Engineer: The target is ubiquitin-like protein ATG12 from Gamasina: MEGVPEKIDVLLKPTGDAPILKIQKFSVRSELPVSDLVLNIKKLAKLQPSESVFLYVNQAFAPALDEKLATLFEVYATNGKLVLHYATTEAWG

The starting antibody Fv, numbered sequentially along each chain: VH: EVKLVESGGGLVKPGGSLKLSCAASGFTFSDYNMSWVRQSPEKRLEWVAEVGANGLMEYYPDTVTGRFTISRDNAKNILYLEMSSLRSEDTAMYYCTRDRGPDSPERVFEYWGQGTLVTVSA VL: DILLTQSPASLSASVGETVTITCRASENDGSDTAWYQQKQGKSPQLLVYNADNLAEGVPSRFSGSGSDTQFSLKINTLQPEDFGTYYCQHDYNNLPTFGGGTKLEIK

Co-folded model of the target and the binder:
Amino acid sequence: MEGVPEKIDVLLKPTGDAPILKIQKFSVRSELPVSDLVLNIKKLAKLQPSESVFLYVNQAFAPALDEKLATLFEVYATNGKLVLHYATTEAWG
Amino acid sequence: EVKLVESGGGLVKPGGSLKLSCAASGFTFSDYNMSWVRQSPEKRLEWVAEVGANGLMEYYPDTVTGRFTISRDNAKNILYLEMSSLRSEDTAMYYCTRDRGPDSPERVFEYWGQGTLVTVSA
Amino acid sequence: DILLTQSPASLSASVGETVTITCRASENDGSDTAWYQQKQGKSPQLLVYNADNLAEGVPSRFSGSGSDTQFSLKINTLQPEDFGTYYCQHDYNNLPTFGGGTKLEIK
């Protein structure tokens, strides 16, 4: 958490068949867990509670749901932004 | 009785700053996402900011990104809009709005305050 | 981005008439229209959501309809309190977007 701003810039990009959000840039409190971000994406994309959203860092791996965005920002942010991809189908299977 | 009361509008020069407030009552403020919607002198409506119920996530259209900051104080039931680098096209009536709630998947602005006027003029 | 085109831009009608206001979306965004009424000097008020659901307290002479790119608000038997400006709105994939408005005046 040290050295990470209280609010961080997150860029959410769709992948696969995920609904496109017209606004993809978000200011997010760095203490937000991945699970809460997933719930917010579901609401913004108008998905039903029974539908799933999967988040990926660099389209390569899914962070743990209890991981804080501060930790992801510290490790993976580039140019002051944390880029995350979201999908409605799990990529690993 | 849902009640939203905006304040803090006024006359400001281009490049200036202003902070709007909205006092909320009559509902559990922390259960609802809150937005600001503005109406231009030409009567066009534009959504300009939303903050989530817990205050942890906010977003904006491109027209105001980097210049406007929405925030909320759930202990005081106040919604804020900090505006900077103001331009003449930001001249508008600014409305505090509450969405229809968790049962509505679409953003629908169910309650509106009376508005507060911001005029940006040299 | 989506463009919502309301027709007509203005309309004159008499008390007791039935009028229809339309909202056309430039593309099918999967959203259903909300409708707002704004009386002179007042803030907008929600009338209809999800295309055809009346908000609480809205008289049954109002009705909404439509799907895809074509939506309508119908006002049966106009009353004196119905004059004002009507706006349609879509939630275009987390970008709320409003139509340009239709001004309804008494003849």

Analyst: All structures and outcomes here come from computational prediction, and none has been measured.

Engineer: Would you expect H:L56D to destabilise the binder–target complex?

Analyst: No, the complex is predicted to be stabilised. In CDR-H2, H:L56 packs against the target's R29 and L32 and makes a backbone hydrogen bond with R29. Aspartate keeps that bond and the L32 contact and adds a salt bridge to R29, although it sits near the target's like-charged D36. Elsewhere, H:E106 and L:D91 gain salt bridges to the target's K46. A polar side chain probably suits this charged neighbourhood. This variant becomes the incumbent.

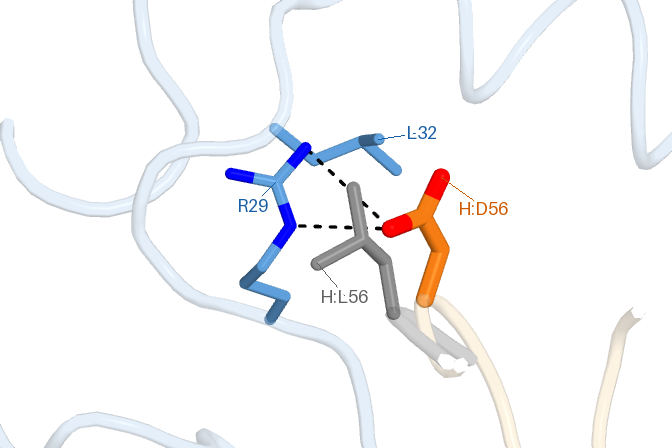
H:L56D beside target residues R29 and L32, with the old side chain gray, the new one orange and the target's residues blue. In every panel, a dashed line is a polar contact in that particular model; only those that persist from model to model count as bonds in the text.

Engineer: Suppose someone swapped in L:L95D. Would that be an upgrade for binding?

Analyst: No, a predicted downgrade. L:L95, in CDR-L3, rests against the target's K22 and I23. Aspartate touches both and adds a salt bridge to K22, but the cost of placing a charge beside nonpolar I23 may outweigh that gain.

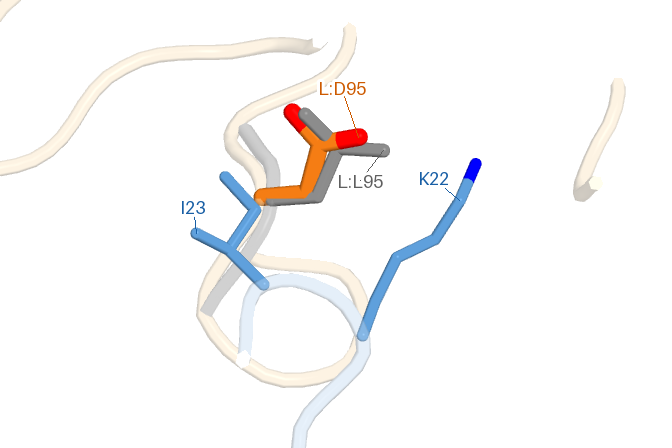
L:L95D with target residues K22 and I23.

Engineer: Comment on whether H:Y59M/L:L95M favours or disfavours binding to the target.

Analyst: It disfavours binding in the prediction. H:Y59, in CDR-H2, lies on a hydrophobic target patch made of I23, F26 and L44. Both methionines keep their predecessors' partners, while H:E106 loses its salt bridge to K46. Flexible side chains may fit less snugly, but neither mutation can be blamed individually.

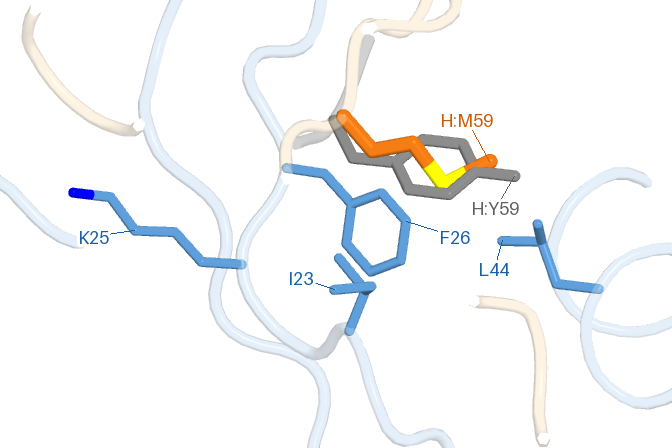
H:Y59M with target residues I23, K25, F26 and L44.

Engineer: H:D56V: keep or toss, binding-wise?

Analyst: Toss; predicted binding worsens. Valine retains the backbone bond to R29 and contacts L32 and N40 on the target, but it cannot form the R29 salt bridge. Both salt bridges to K46 go too. This fits a preference for polarity at H:56.

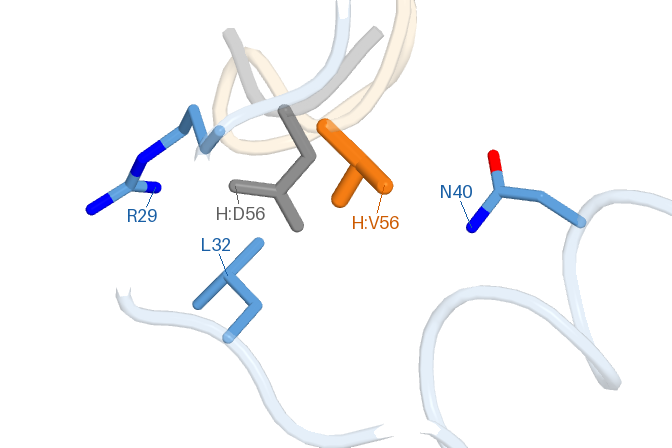
H:D56V with target residues R29, L32 and N40.

Engineer: Would you expect H:E58Q/H:Y59N to destabilise the complex?

Analyst: Yes, the predicted destabilisation is large. In the incumbent, H:E58 forms a salt bridge with the target's K7 and a backbone hydrogen bond with S27. The variant removes that charge along with the neighbouring aromatic ring, and either loss could matter. No reliable binding arrangement emerges, so I can't describe new contacts.

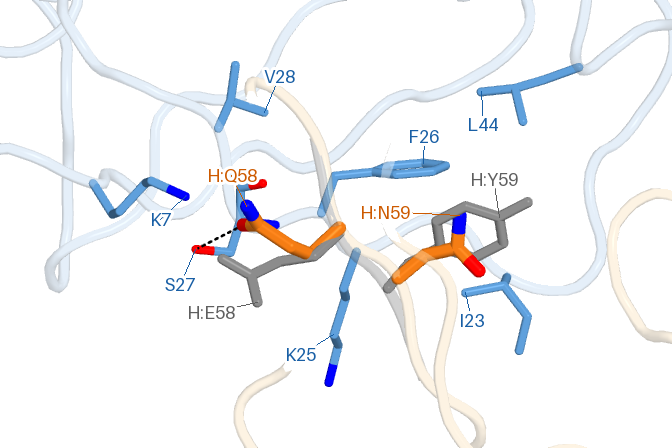
H:E58Q/H:Y59N with target residues including K7, I23, F26, S27 and L44.

Engineer: Suppose someone swapped in H:D56Q. Would that be an upgrade?

Analyst: No, more of a wash for predicted binding. Glutamine keeps the backbone bond to R29, gives up the salt bridge and the L32 contact, and hydrogen-bonds to the target's N40. It also ends the charge repulsion with D36. Polarity therefore seems to matter more than a negative charge. The incumbent keeps its aspartate.

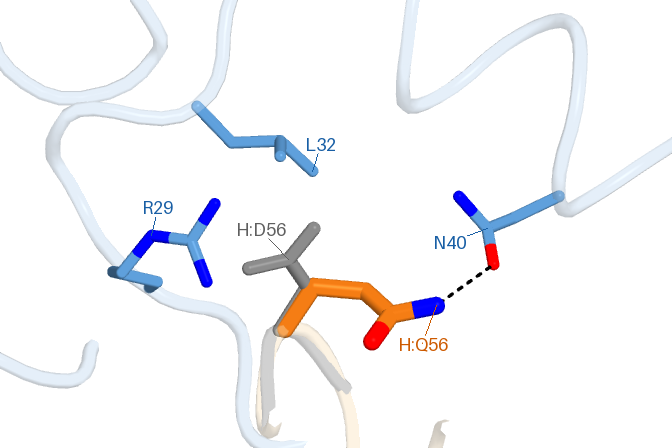
H:D56Q with target residues R29, L32 and N40.

Engineer: Comment on whether H:P105I favours or disfavours binding.

Analyst: It is predicted to do neither. H:P105, in CDR-H3, only grazes the target's K46, whereas isoleucine packs against it. Extra contact with a flexible lysine apparently adds little, and proline stays.

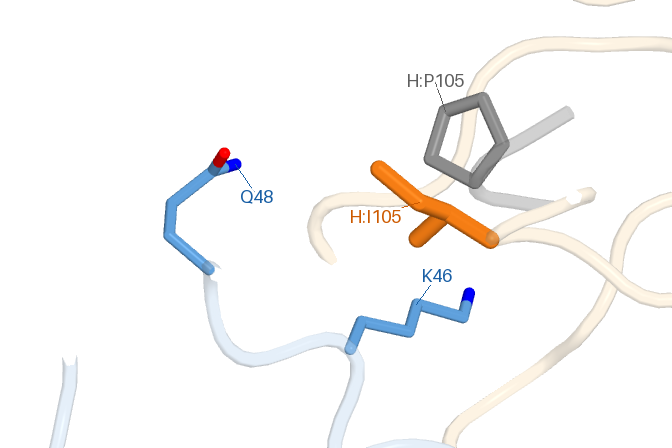
H:P105I with target residues K46 and Q48.

Engineer: H:Y59Q/L:N94Y: keep or toss?

Analyst: Toss; predicted binding worsens sharply. In the incumbent, L:N94 of CDR-L3 nestles against the target's L21 and I23 and hydrogen-bonds to the backbone of K22 and I23. This variant replaces that small amide with a ring and also takes the H:59 ring off the hydrophobic patch. Its placement on the target is too uncertain to read contacts from, and the two effects can't be separated.

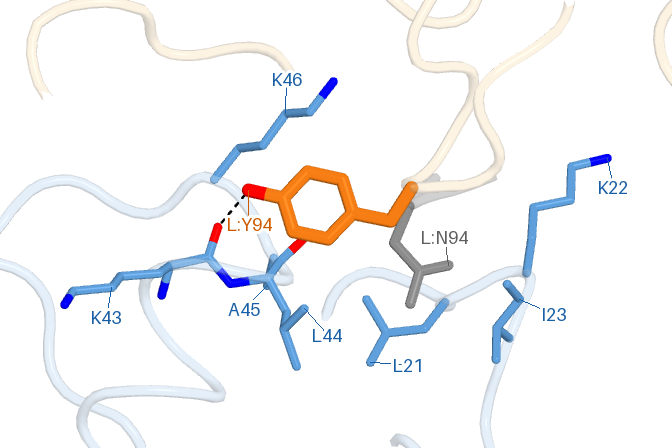
H:Y59Q/L:N94Y, shown at L:N94Y with target residues including L21, K22, I23 and L44.

Engineer: Would you expect L:N94Q to destabilise the complex?

Analyst: Yes, it is likely much less stable. Glutamine touches the target's L21 and L44 but loses the I23 packing and both hydrogen bonds to the target backbone. L:D91 also stops packing on K46. The amide is the same, only one carbon further out, which suggests that length is critical here.

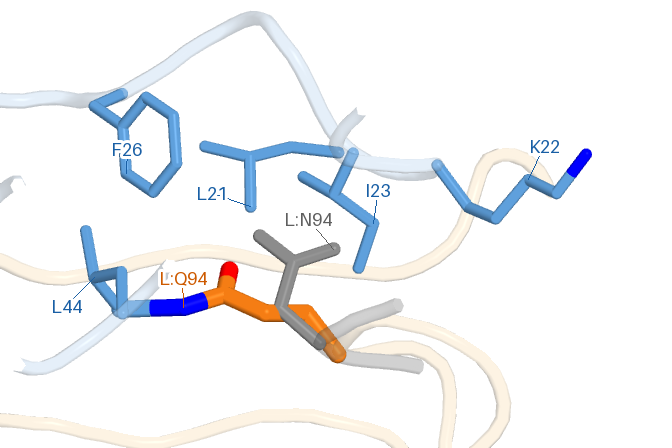
L:N94Q with target residues L21, K22, I23, F26 and L44.

Engineer: Suppose someone swapped in H:D56Y. An upgrade?

Analyst: No, the prediction is a downgrade. Tyrosine keeps the backbone bond and lies against R29 and L32, much as leucine did, without the salt bridge. H:E58 gains contact with K7, but H:M57 loses the target's V28 and L:D91 loses its K46 salt bridge. A large, mostly nonpolar ring seems a poor substitute for a slim polar group.

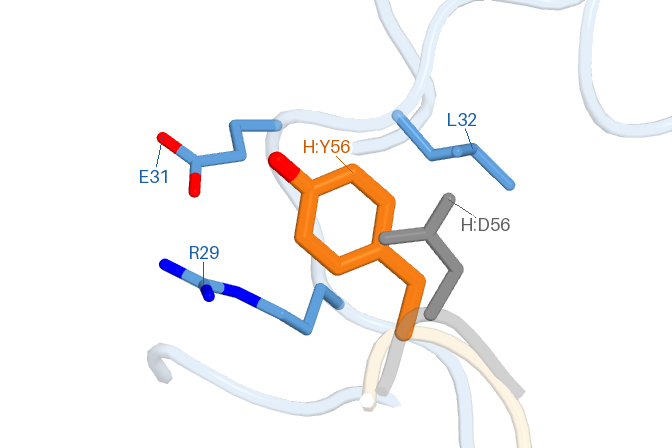
H:D56Y with target residues R29, E31 and L32.

Engineer: Comment on whether H:Y59K/L:Y92K favours or disfavours binding.

Analyst: It strongly disfavours predicted binding. Lysine at H:59 reaches F26 and L44 but loses I23. In CDR-L3, L:Y92 packs against the target's K22, which its replacement hardly reaches. L:N94 also loses its I23 packing and its bond to K22, and L:D91 its packing on K46. Adding positive charges to a lysine-rich site is plausibly costly, though each mutation's share is unknown.

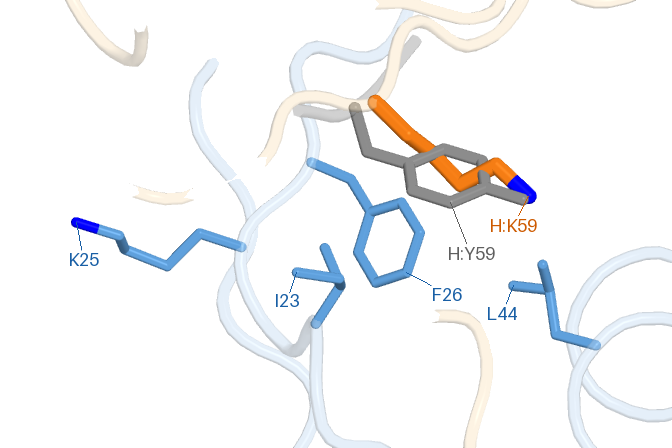
H:Y59K/L:Y92K, shown at H:Y59K with target residues I23, K25, F26 and L44.

Engineer: L:N94F: keep or toss?

Analyst: Toss; binding is predicted to be far weaker. Phenylalanine contacts only L44, giving up L21, I23 and the hydrogen bonds to the target backbone. H:D56 gains packing on R29, while L:D91 loses it on K46. Like glutamine, the ring is probably too big for the place asparagine occupies.

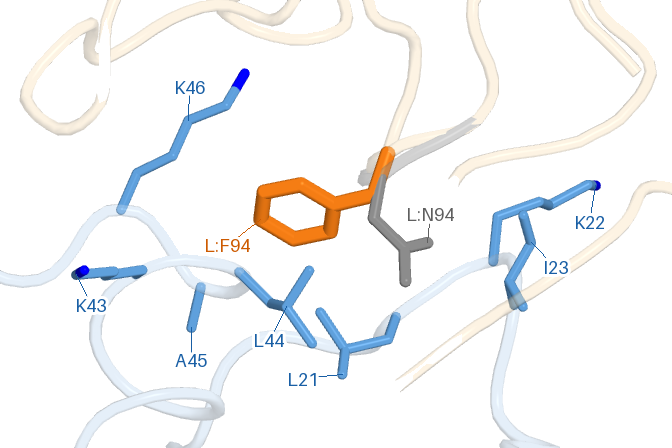
L:N94F with target residues including L21, K22, I23 and L44.

Engineer: Would you expect H:D56W/H:Y59T to destabilise the complex?

Analyst: Yes, severely, according to the prediction. Tryptophan spreads over the target's R29, E31 and L32, keeping the backbone bond but not the salt bridge. Threonine reaches only F26 of the hydrophobic patch. H:E58 gains contact with K7, but both K46 salt bridges disappear and L:N94 leaves L21. Either mutation could contribute.

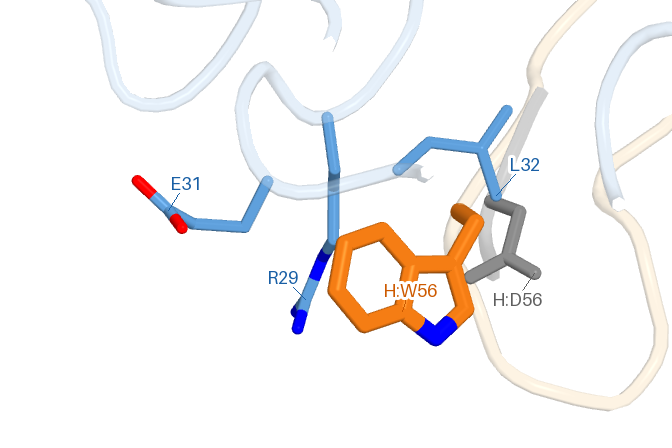
H:D56W/H:Y59T, shown at H:D56W with target residues R29, E31 and L32.

Engineer: Suppose someone swapped in L:L95Y. Would binding get an upgrade?

Analyst: No, a downgrade is expected. Tyrosine contacts K22 and I23, as leucine does, and L:D91 loses its packing on K46. The local contacts don't explain the drop, though leucine's shape may simply fit better.

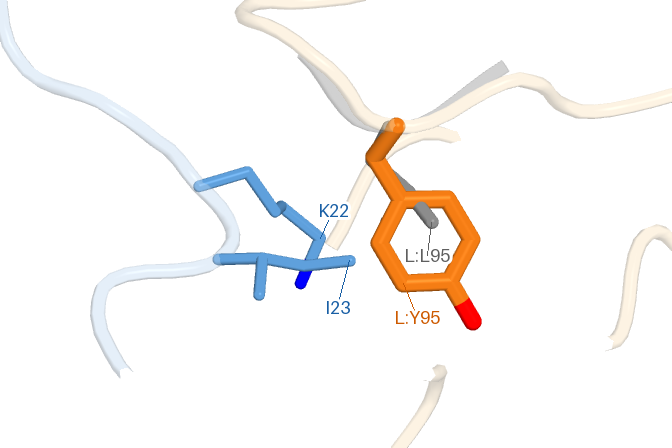
L:L95Y with target residues K22 and I23.

Engineer: Comment on whether H:G52F/H:E58D favours or disfavours binding.

Analyst: It favours predicted binding. H:G52, in CDR-H2, has no consistent contact with the target, whereas phenylalanine packs against N40, K43 and L44 on a target helix. The shorter acid at H:58 keeps the K7 salt bridge and the S27 backbone bond, but no longer packs on S27. H:D56 trades its R29 salt bridge for a hydrogen bond to N40 and is no longer close to D36. Filling empty space with a ring is a plausible explanation, but neither mutation appears alone. This variant becomes the incumbent.

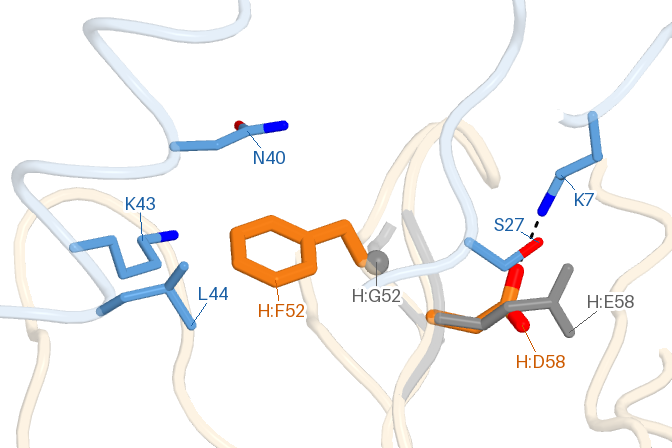
H:G52F/H:E58D with target residues K7, S27, N40, K43 and L44.

Engineer: Which design is best overall?

Analyst: The one carrying H:G52F/H:L56D/H:E58D, which is predicted to bind far better than the start, with a confidently modelled interface.

Its sequence is: VH: EVKLVESGGGLVKPGGSLKLSCAASGFTFSDYNMSWVRQSPEKRLEWVAEVFANGDMDYYPDTVTGRFTISRDNAKNILYLEMSSLRSEDTAMYYCTRDRGPDSPERVFEYWGQGTLVTVSA VL: DILLTQSPASLSASVGETVTITCRASENDGSDTAWYQQKQGKSPQLLVYNADNLAEGVPSRFSGSGSDTQFSLKINTLQPEDFGTYYCQHDYNNLPTFGGGTKLEIK

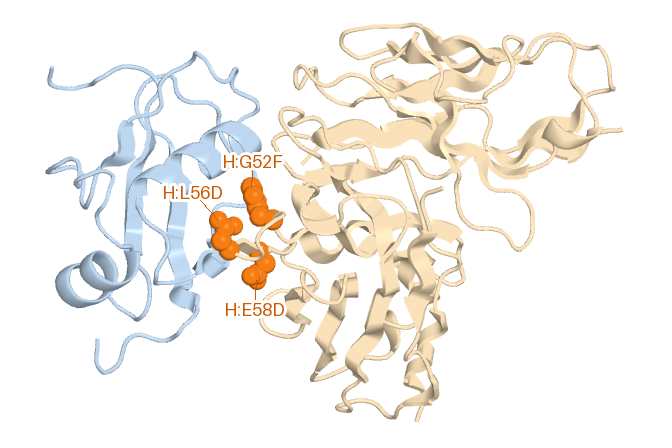
The whole final complex, with the target pale blue, the binder pale orange and the side chains that differ from the start as orange spheres.

Engineer: What does this target want from a binder?

Analyst: The predictions favour a CDR-H2 that makes backbone bonds to the target's S27 and R29 and covers the hydrophobic surface beside them. That means H:Y59 on I23, F26 and L44, and H:M57 on F26, V28 and L37. They also favour H:F52 against the helix together with H:D58 facing K7. H:56 does best with aspartate or glutamine, and H:E106 and L:D91 supply acids for the target's K46.

In CDR-L3, they favour leucine at L:95 and a compact asparagine at L:94, although the latter's hydrogen bonds to the target backbone are absent from the final model. They argue against larger residues at L:94, nonpolar or aromatic ones at H:56, and aspartate or tyrosine at L:95. Replacing H:Y59 also looks risky, since every variant that does so fares worse, though always alongside a second mutation.